A minibinder against a Flavobacteriales lipoprotein, trial by trial

The target is a lipoprotein from Flavobacteriales, and the binder is a 68-residue minibinder. Nothing described here has been made or tested in the laboratory: the structures are computed models, and every effect on binding is a prediction.

Target sequence: MKKLFLCLSLVFLISCGAKTDFEIKNADGETGIIVQTNGSIIINNEVNGNISKDGTVTDKNGTVIATIGEGNILQDSEGKTLIKIDENGKMDNGSETFIEWSENGELMRGNESTGMKISPVKNDAYRNASIVFFLYSSFGS

Starting binder sequence: QYEFLFSYEEKFKSLDGDEYTVENEFFKTKKGVYVSKIRVTDSNGKVTEKERPIPKNLYKNYYNMYGR

Structure prediction before any mutation:
Amino acid sequence: MKKLFLCLSLVFLISCGAKTDFEIKNADGETGIIVQTNGSIIINNEVNGNISKDGTVTDKNGTVIATIGEGNILQDSEGKTLIKIDENGKMDNGSETFIEWSENGELMRGNESTGMKISPVKNDAYRNASIVFFLYSSFGS
Amino acid sequence: QYEFLFSYEEKFKSLDGDEYTVENEFFKTKKGVYVSKIRVTDSNGKVTEKERPIPKNLYKNYYNMYGR
């Protein structure tokens, strides 16, 4: 009398949505902000901060300036709730949408293109692009 | 001494309904350095002001967003 052994196969998803370097180009097609896969935020060839995988944003001195966490909620360094930034980079306050990205990577403000574009166009970059854009090109951190 | 380029005012309401006002003025020095003077007023009236040099590429982002 022999028992059958069922082997439990563990499948590790090791390639789900690999992040790559991306940039936000201005309307003239020039690079404005670069975000590297290690989270480094590059402006004018200098590191200006970091966005970590856990949603912590630091300035060039390592000081926390914002966090994004549960509920897609962005908070400042004092813990004040600012704005919601979803997985697709849509920014809203619960009643108005401020910006979003088009299918071809254009930064939209309302129904108008700003002329700014993410490059390369990749869905997994939009959230981080919106976080960085808000902090460095809108809210003025 | 500075050449004024443009300015904008942006108001937004946070998820909690707190209203923030961002006032940003942009200048260019005689050496060609772009400068931002930014003023953020929170819902309690607390004002944070900062003057800093900024890269031309970042100035162009501000102009693309707010200078139209």

The starting design meets the target with its β-strands and its single helix. On the strands, the binder's F12 lies against the target's F98, F134 and F139, while Y20, V22 and V40 also reach F139. The loop residue L15 sits among the target's I73, T81, K84 and N93. Charge pairs surround these contacts: the binder's E10 with the target's R109, K46 with E78, and K60 with D28 and E30. Along the helix, N57, N61, Y62, N64, M65 and Y66 face the target. Each trial below changes the incumbent, meaning the best design so far, and a mutation is carried forward only if the new design replaces it.

Trial 1 tests K13R/L58I. K13, on the first strand, makes a backbone hydrogen bond to the target's N93; L58, on the helix, has only slight contact with I33, I43, Y136 and S137. The pair is predicted to be neutral, and the incumbent stays. R13 keeps the backbone bond, and I58 settles against I33 and I43. Both mutations preserve the character of the residue, charged in one case and greasy in the other, which probably explains the small effect.

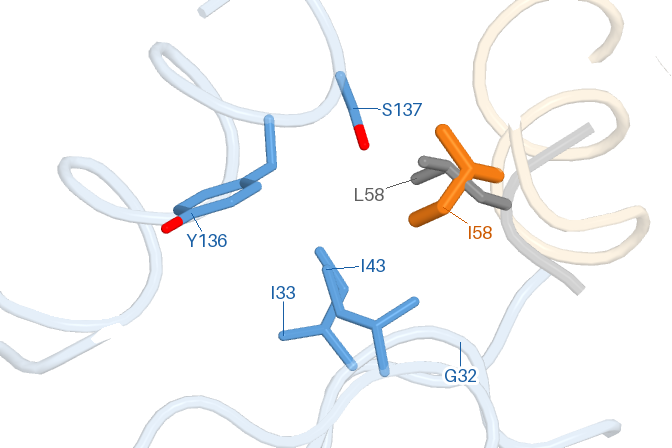
Close-up of L58I, with the old side chain in gray, the new one in orange and the target's G32, I33, I43, Y136 and S137 in blue. Only one of the repeated predictions is pictured each time, with dashes for its possible hydrogen bonds; the text goes by what most predictions agree on, which may be fewer bonds.

Trial 2 tests V22I/R52K. V22, on the second strand, touches the target's F139, and R52, on the fourth, lightly meets G140 and S141. The calculation sees no real difference, so neither mutation is carried forward. I22 still touches F139, while K52 hydrogen-bonds to the backbone of G140 and S141. Elsewhere, I38 loses its contact with G140. Since both changes conserve side-chain type, a flat result is unsurprising.

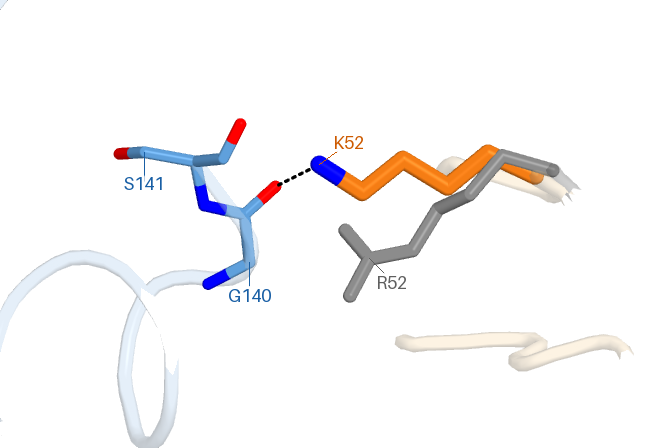
Close-up of R52K beside the target's G140 and S141.

Trial 3 tests D42A/P55A. D42, on the third strand, has no steady contact with the target; P55, in the loop before the helix, rests on I43 and N44. This double mutant ranks level with the incumbent, which is kept. A55 retains N44 but gives up I43, and A42 still touches nothing. The binder's Y8 and N61 gain hydrogen bonds to S138 and S137, while Y20 and I38 lose contacts, so the gains and losses may offset each other.

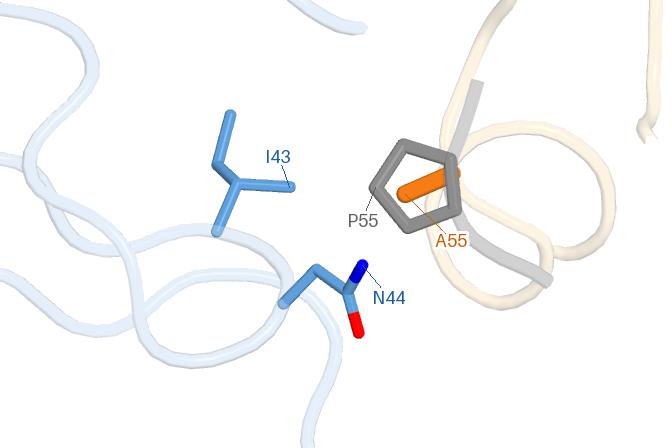
Close-up of P55A beside the target's I43 and N44.

Trial 4 tests K46L. On the fourth strand, K46 forms a salt bridge with the target's E78. Predicted binding is essentially unchanged, and the incumbent remains. L46 has no steady contact at all, as expected when an uncharged side chain replaces the partner of an acid. The model therefore seems to place little weight on this charge pair.

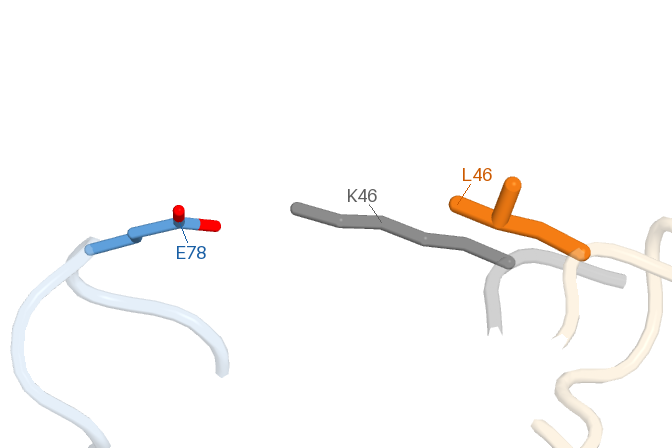
Close-up of K46L beside the target's E78.

Trial 5 tests N61M. N61 sits on the helix, where it touches the target's M116. The modelled interaction gets stronger, and the mutant becomes the new incumbent. M61 reaches I24, N26, G32, I33, M116 and F133. With only one mutation made, the gain belongs to this position. The likely reason is that a long, nonpolar side chain suits a largely greasy patch better than a short, polar amide does.

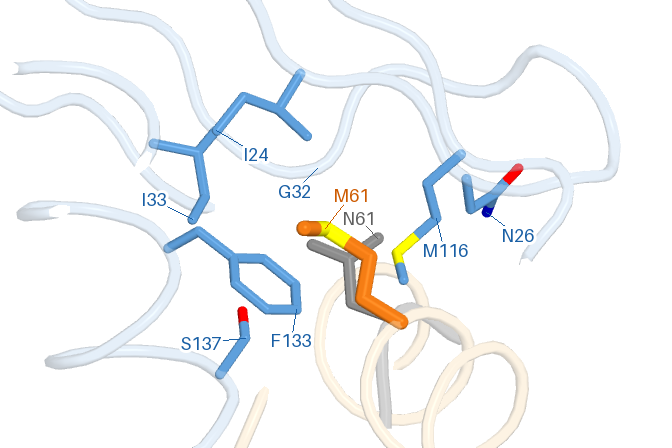
Close-up of N61M beside the target's I24, N26, G32, I33, M116, F133 and S137.

Trial 6 tests E10L/N57Q. E10, on the first strand, pairs with the target's R109; N57, at the start of the helix, touches T31 and hydrogen-bonds to its backbone. The double mutant is favored by the calculation, and both mutations are carried forward. L10 only grazes S137 and S138, whereas Q57 contacts E30 and makes a backbone hydrogen bond to N26. Q57 keeps a polar side chain beside polar neighbors, which may help, but the two mutations are never separated and the share of each is unknown.

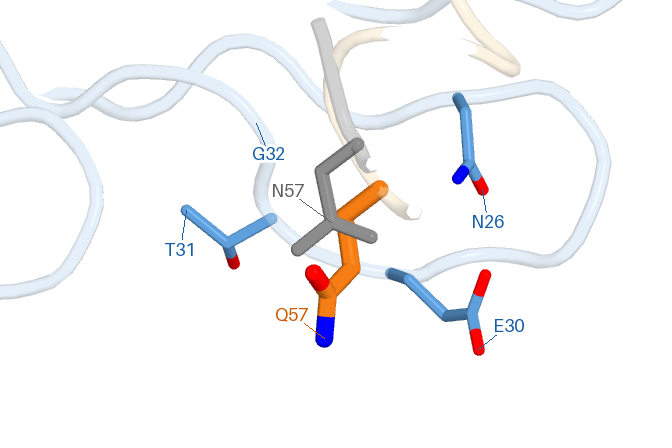
Close-up of N57Q beside the target's N26, E30, T31 and G32.

Trial 7 tests D16E. D16 lies in the loop after the first strand, against the target's T81. The mutation is predicted to be neutral and is not kept. E16 touches the same threonine. Charge and contact are both preserved, so there is little reason to expect a shift.

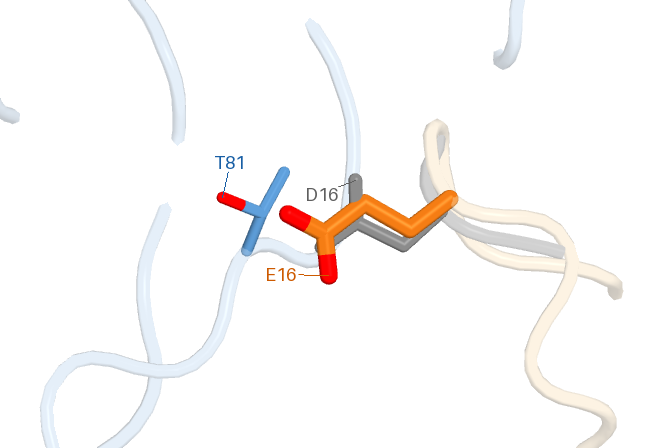
Close-up of D16E beside the target's T81.

Trial 8 tests I38L/N64W. I38, on the third strand, contacts the target's F139 and G140; N64, on the helix, touches A27 and M116 and hydrogen-bonds to the backbone of A27. The pair is strongly disfavored by the calculation, and the incumbent stands. L38 loses F139. W64 touches N26, A27, D28 and M116 but bonds to the backbone of T114 instead of A27, and nearby Q57 loses its contacts with N26 and E30. The bulk of tryptophan may disturb its surroundings, though the trial cannot say which mutation does the harm.

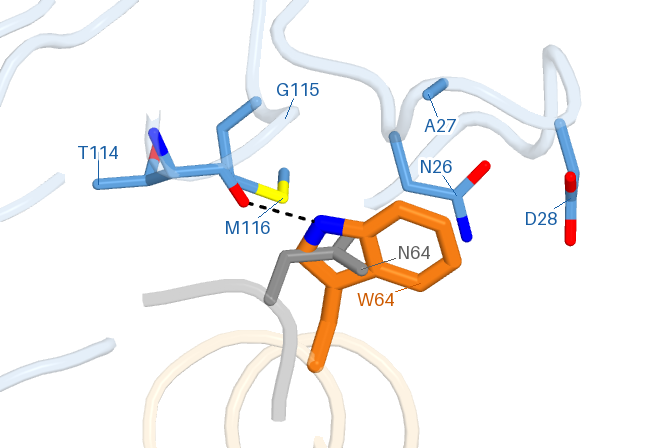
Close-up of N64W beside the target's N26, A27, D28, T114, G115 and M116.

Trial 9 tests Q57W. Q57 makes its backbone hydrogen bond to the target's N26 and rests against E30. The mutant ranks far worse and is dropped. W57 turns to G32, I33 and I43, while the links to N26 and E30 disappear, as do the contacts of P55 with I43 and L58 with I33. New greasy contacts evidently do not compensate in the model, perhaps because the large ring displaces these neighbors.

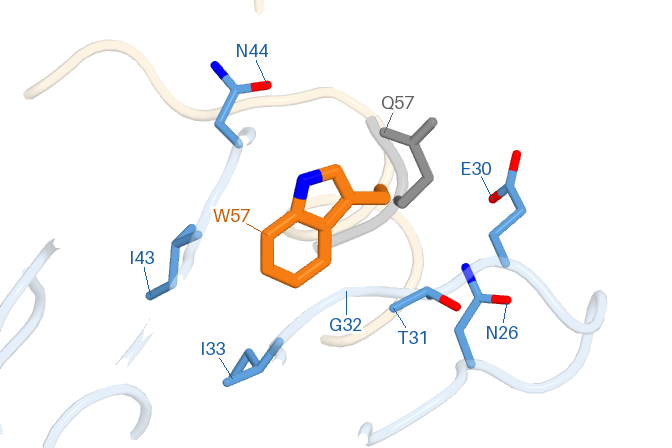
Close-up of Q57W beside the target's N26, E30, T31, G32, I33, I43 and N44.

Trial 10 tests Y20S. Y20, on the second strand, lies against the target's L82 and F139. The serine mutant is predicted to bind far more weakly, and the incumbent is retained. S20 has no steady contact, and V40 also loses F139. The probable cause is the loss of a large aromatic side chain from a nonpolar surface that a small, polar one cannot cover.

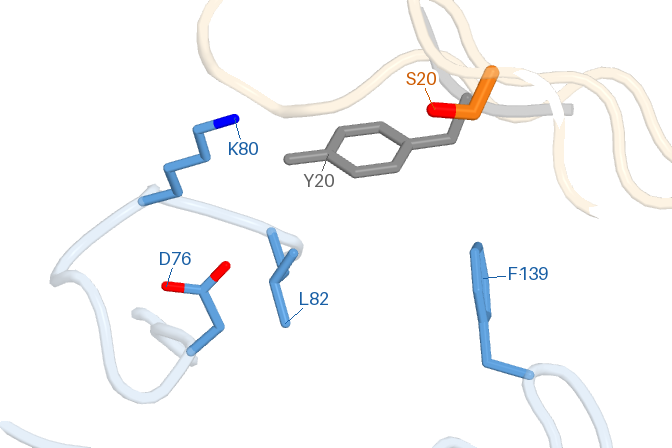
Close-up of Y20S beside the target's D76, K80, L82 and F139.

Trial 11 tests K60M. K60, on the helix, touches the target's N26 and D28 and forms salt bridges with D28 and E30. Predicted binding falls sharply, so the lysine stays. M60 keeps only N26. Methionine has similar length but no charge, which points to the lost attraction to two acids as the likely reason.

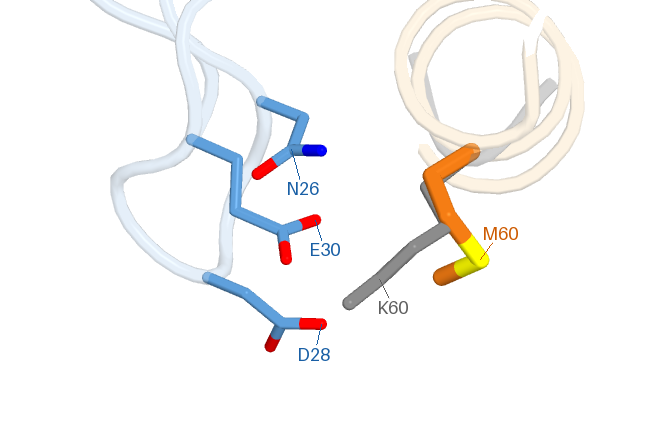
Close-up of K60M beside the target's N26, D28 and E30.

Trial 12 tests V22I, this time alone and in the newer incumbent, where V22 touches the target's S138. The mutant ranks worse, and valine is retained. I22 only skims S138, and the binder's Y66 loses its contact and hydrogen bond with S137. Those losses fit the result, but the contacts do not show why so small a change should cause them.

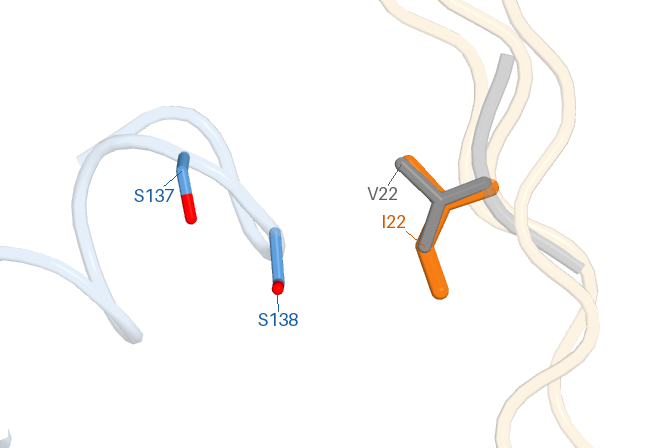
Close-up of V22I beside the target's S137 and S138.

Trial 13 tests Y2R/Y62F. Y2, near the start of the chain, has no steady contact; Y62, on the helix, lies against the target's Y136 and S137. The double mutant is predicted to bind more tightly and becomes the incumbent. R2 still touches nothing, while F62 adds F133 to the two earlier contacts. A less polar ring beside an aromatic residue is a plausible source of the gain, but Y62F was not tried without Y2R.

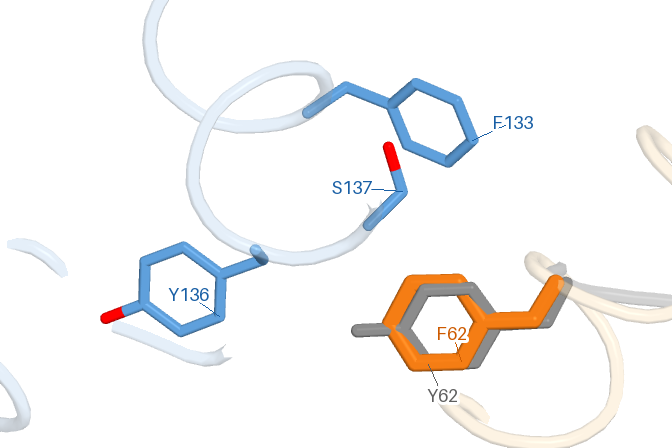
Close-up of Y62F beside the target's F133, Y136 and S137.

Trial 14 tests Y8M/V22A. Y8, on the first strand, hydrogen-bonds to the backbone of the target's S137, and V22 touches S138. Together the mutations are predicted to be strongly deleterious, and neither is kept. M8 and A22 make only faint contact with those serines. F12 also loses F98, K13 its bond to N93, and S14 its contact with L82. Methionine cannot replace the tyrosine's hydrogen bond, a likely part of the loss, though the effects of the two mutations remain entangled.

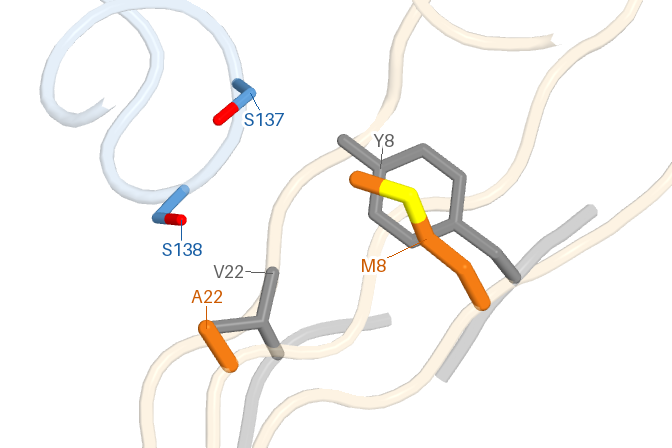
Close-up of Y8M and V22A beside the target's S137 and S138.

Trial 15 tests L10I. L10, on the first strand, only grazes the target's S137 and S138. The calculation finds no meaningful change, and leucine remains. I10 makes the same slight contacts, which is in keeping with a swap between two nonpolar side chains of equal size.

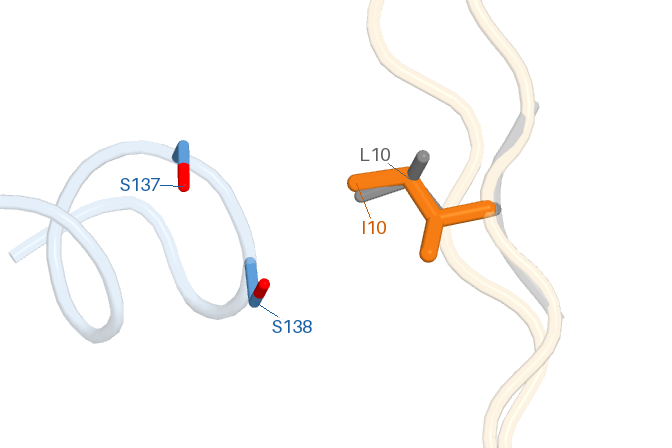
Close-up of L10I beside the target's S137 and S138.

Trial 16 tests K13N/V40F. K13 makes its backbone hydrogen bond to the target's N93, and V40, on the third strand, touches F139. The result is level with the incumbent, which is not replaced. N13 keeps the backbone bond, which does not depend directly on the side chain. F40 still meets F139, but F12 and Y20 lose that residue, so the larger ring may merely take over their contact.

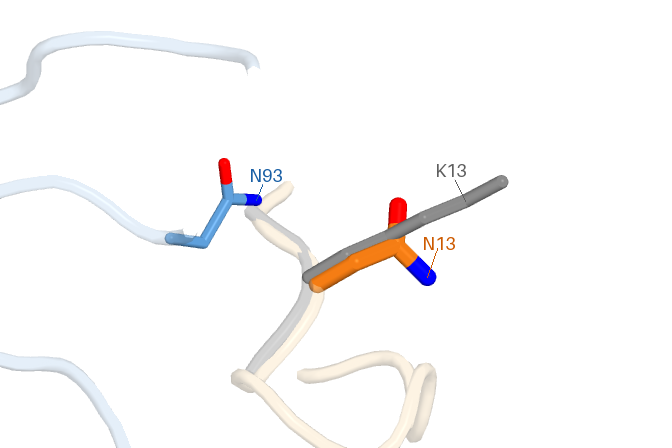
Close-up of K13N beside the target's N93.

The overall best is therefore the design from trial 13, which carries Y2R, E10L, N57Q, N61M and Y62F and ranks far better than the starting design.

Final binder sequence: QREFLFSYELKFKSLDGDEYTVENEFFKTKKGVYVSKIRVTDSNGKVTEKERPIPKQLYKMFYNMYGR

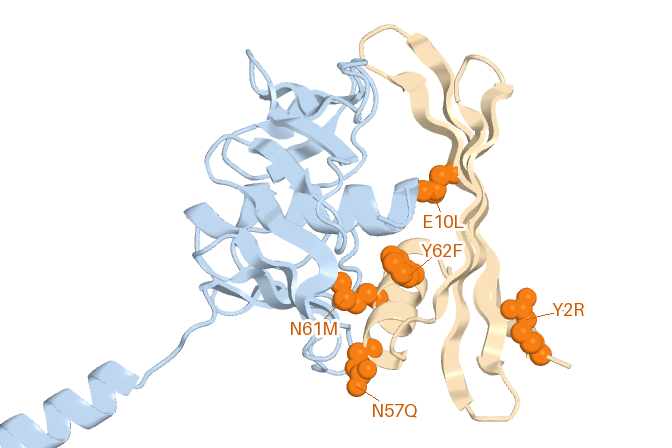
The whole final complex, with the target in pale blue, the binder in pale orange and the side chains that differ from the start as orange spheres.

Taken together, the predictions favor a binder that matches greasy side chains to the target's nonpolar patches and keeps charge where the target is acidic. The clearest evidence comes from mutations made alone. Position 61 wants a long, nonpolar side chain such as methionine among I24, I33, M116 and F133. Position 20 wants a large aromatic one against L82 and F139, not a small, polar one. Position 60 wants a positive charge facing D28 and E30. Position 57 should avoid tryptophan; glutamine looks suitable, though it arrived together with E10L. At position 22 valine is the safest choice, since isoleucine is neutral in one setting and worse in another.

Other lessons are less certain. Phenylalanine at 62 is promising but came with Y2R. Keeping Y8, and N64 with its bond to the backbone of A27, is prudent, although each was changed only alongside another residue. Positions 10, 16 and 46 tolerate the single substitutions tried in their respective backgrounds, so they offer room for change but little predicted gain. The main thing to avoid is judging a mutation by added contact alone: at position 57, a larger side chain found new greasy neighbors and still ranked far worse.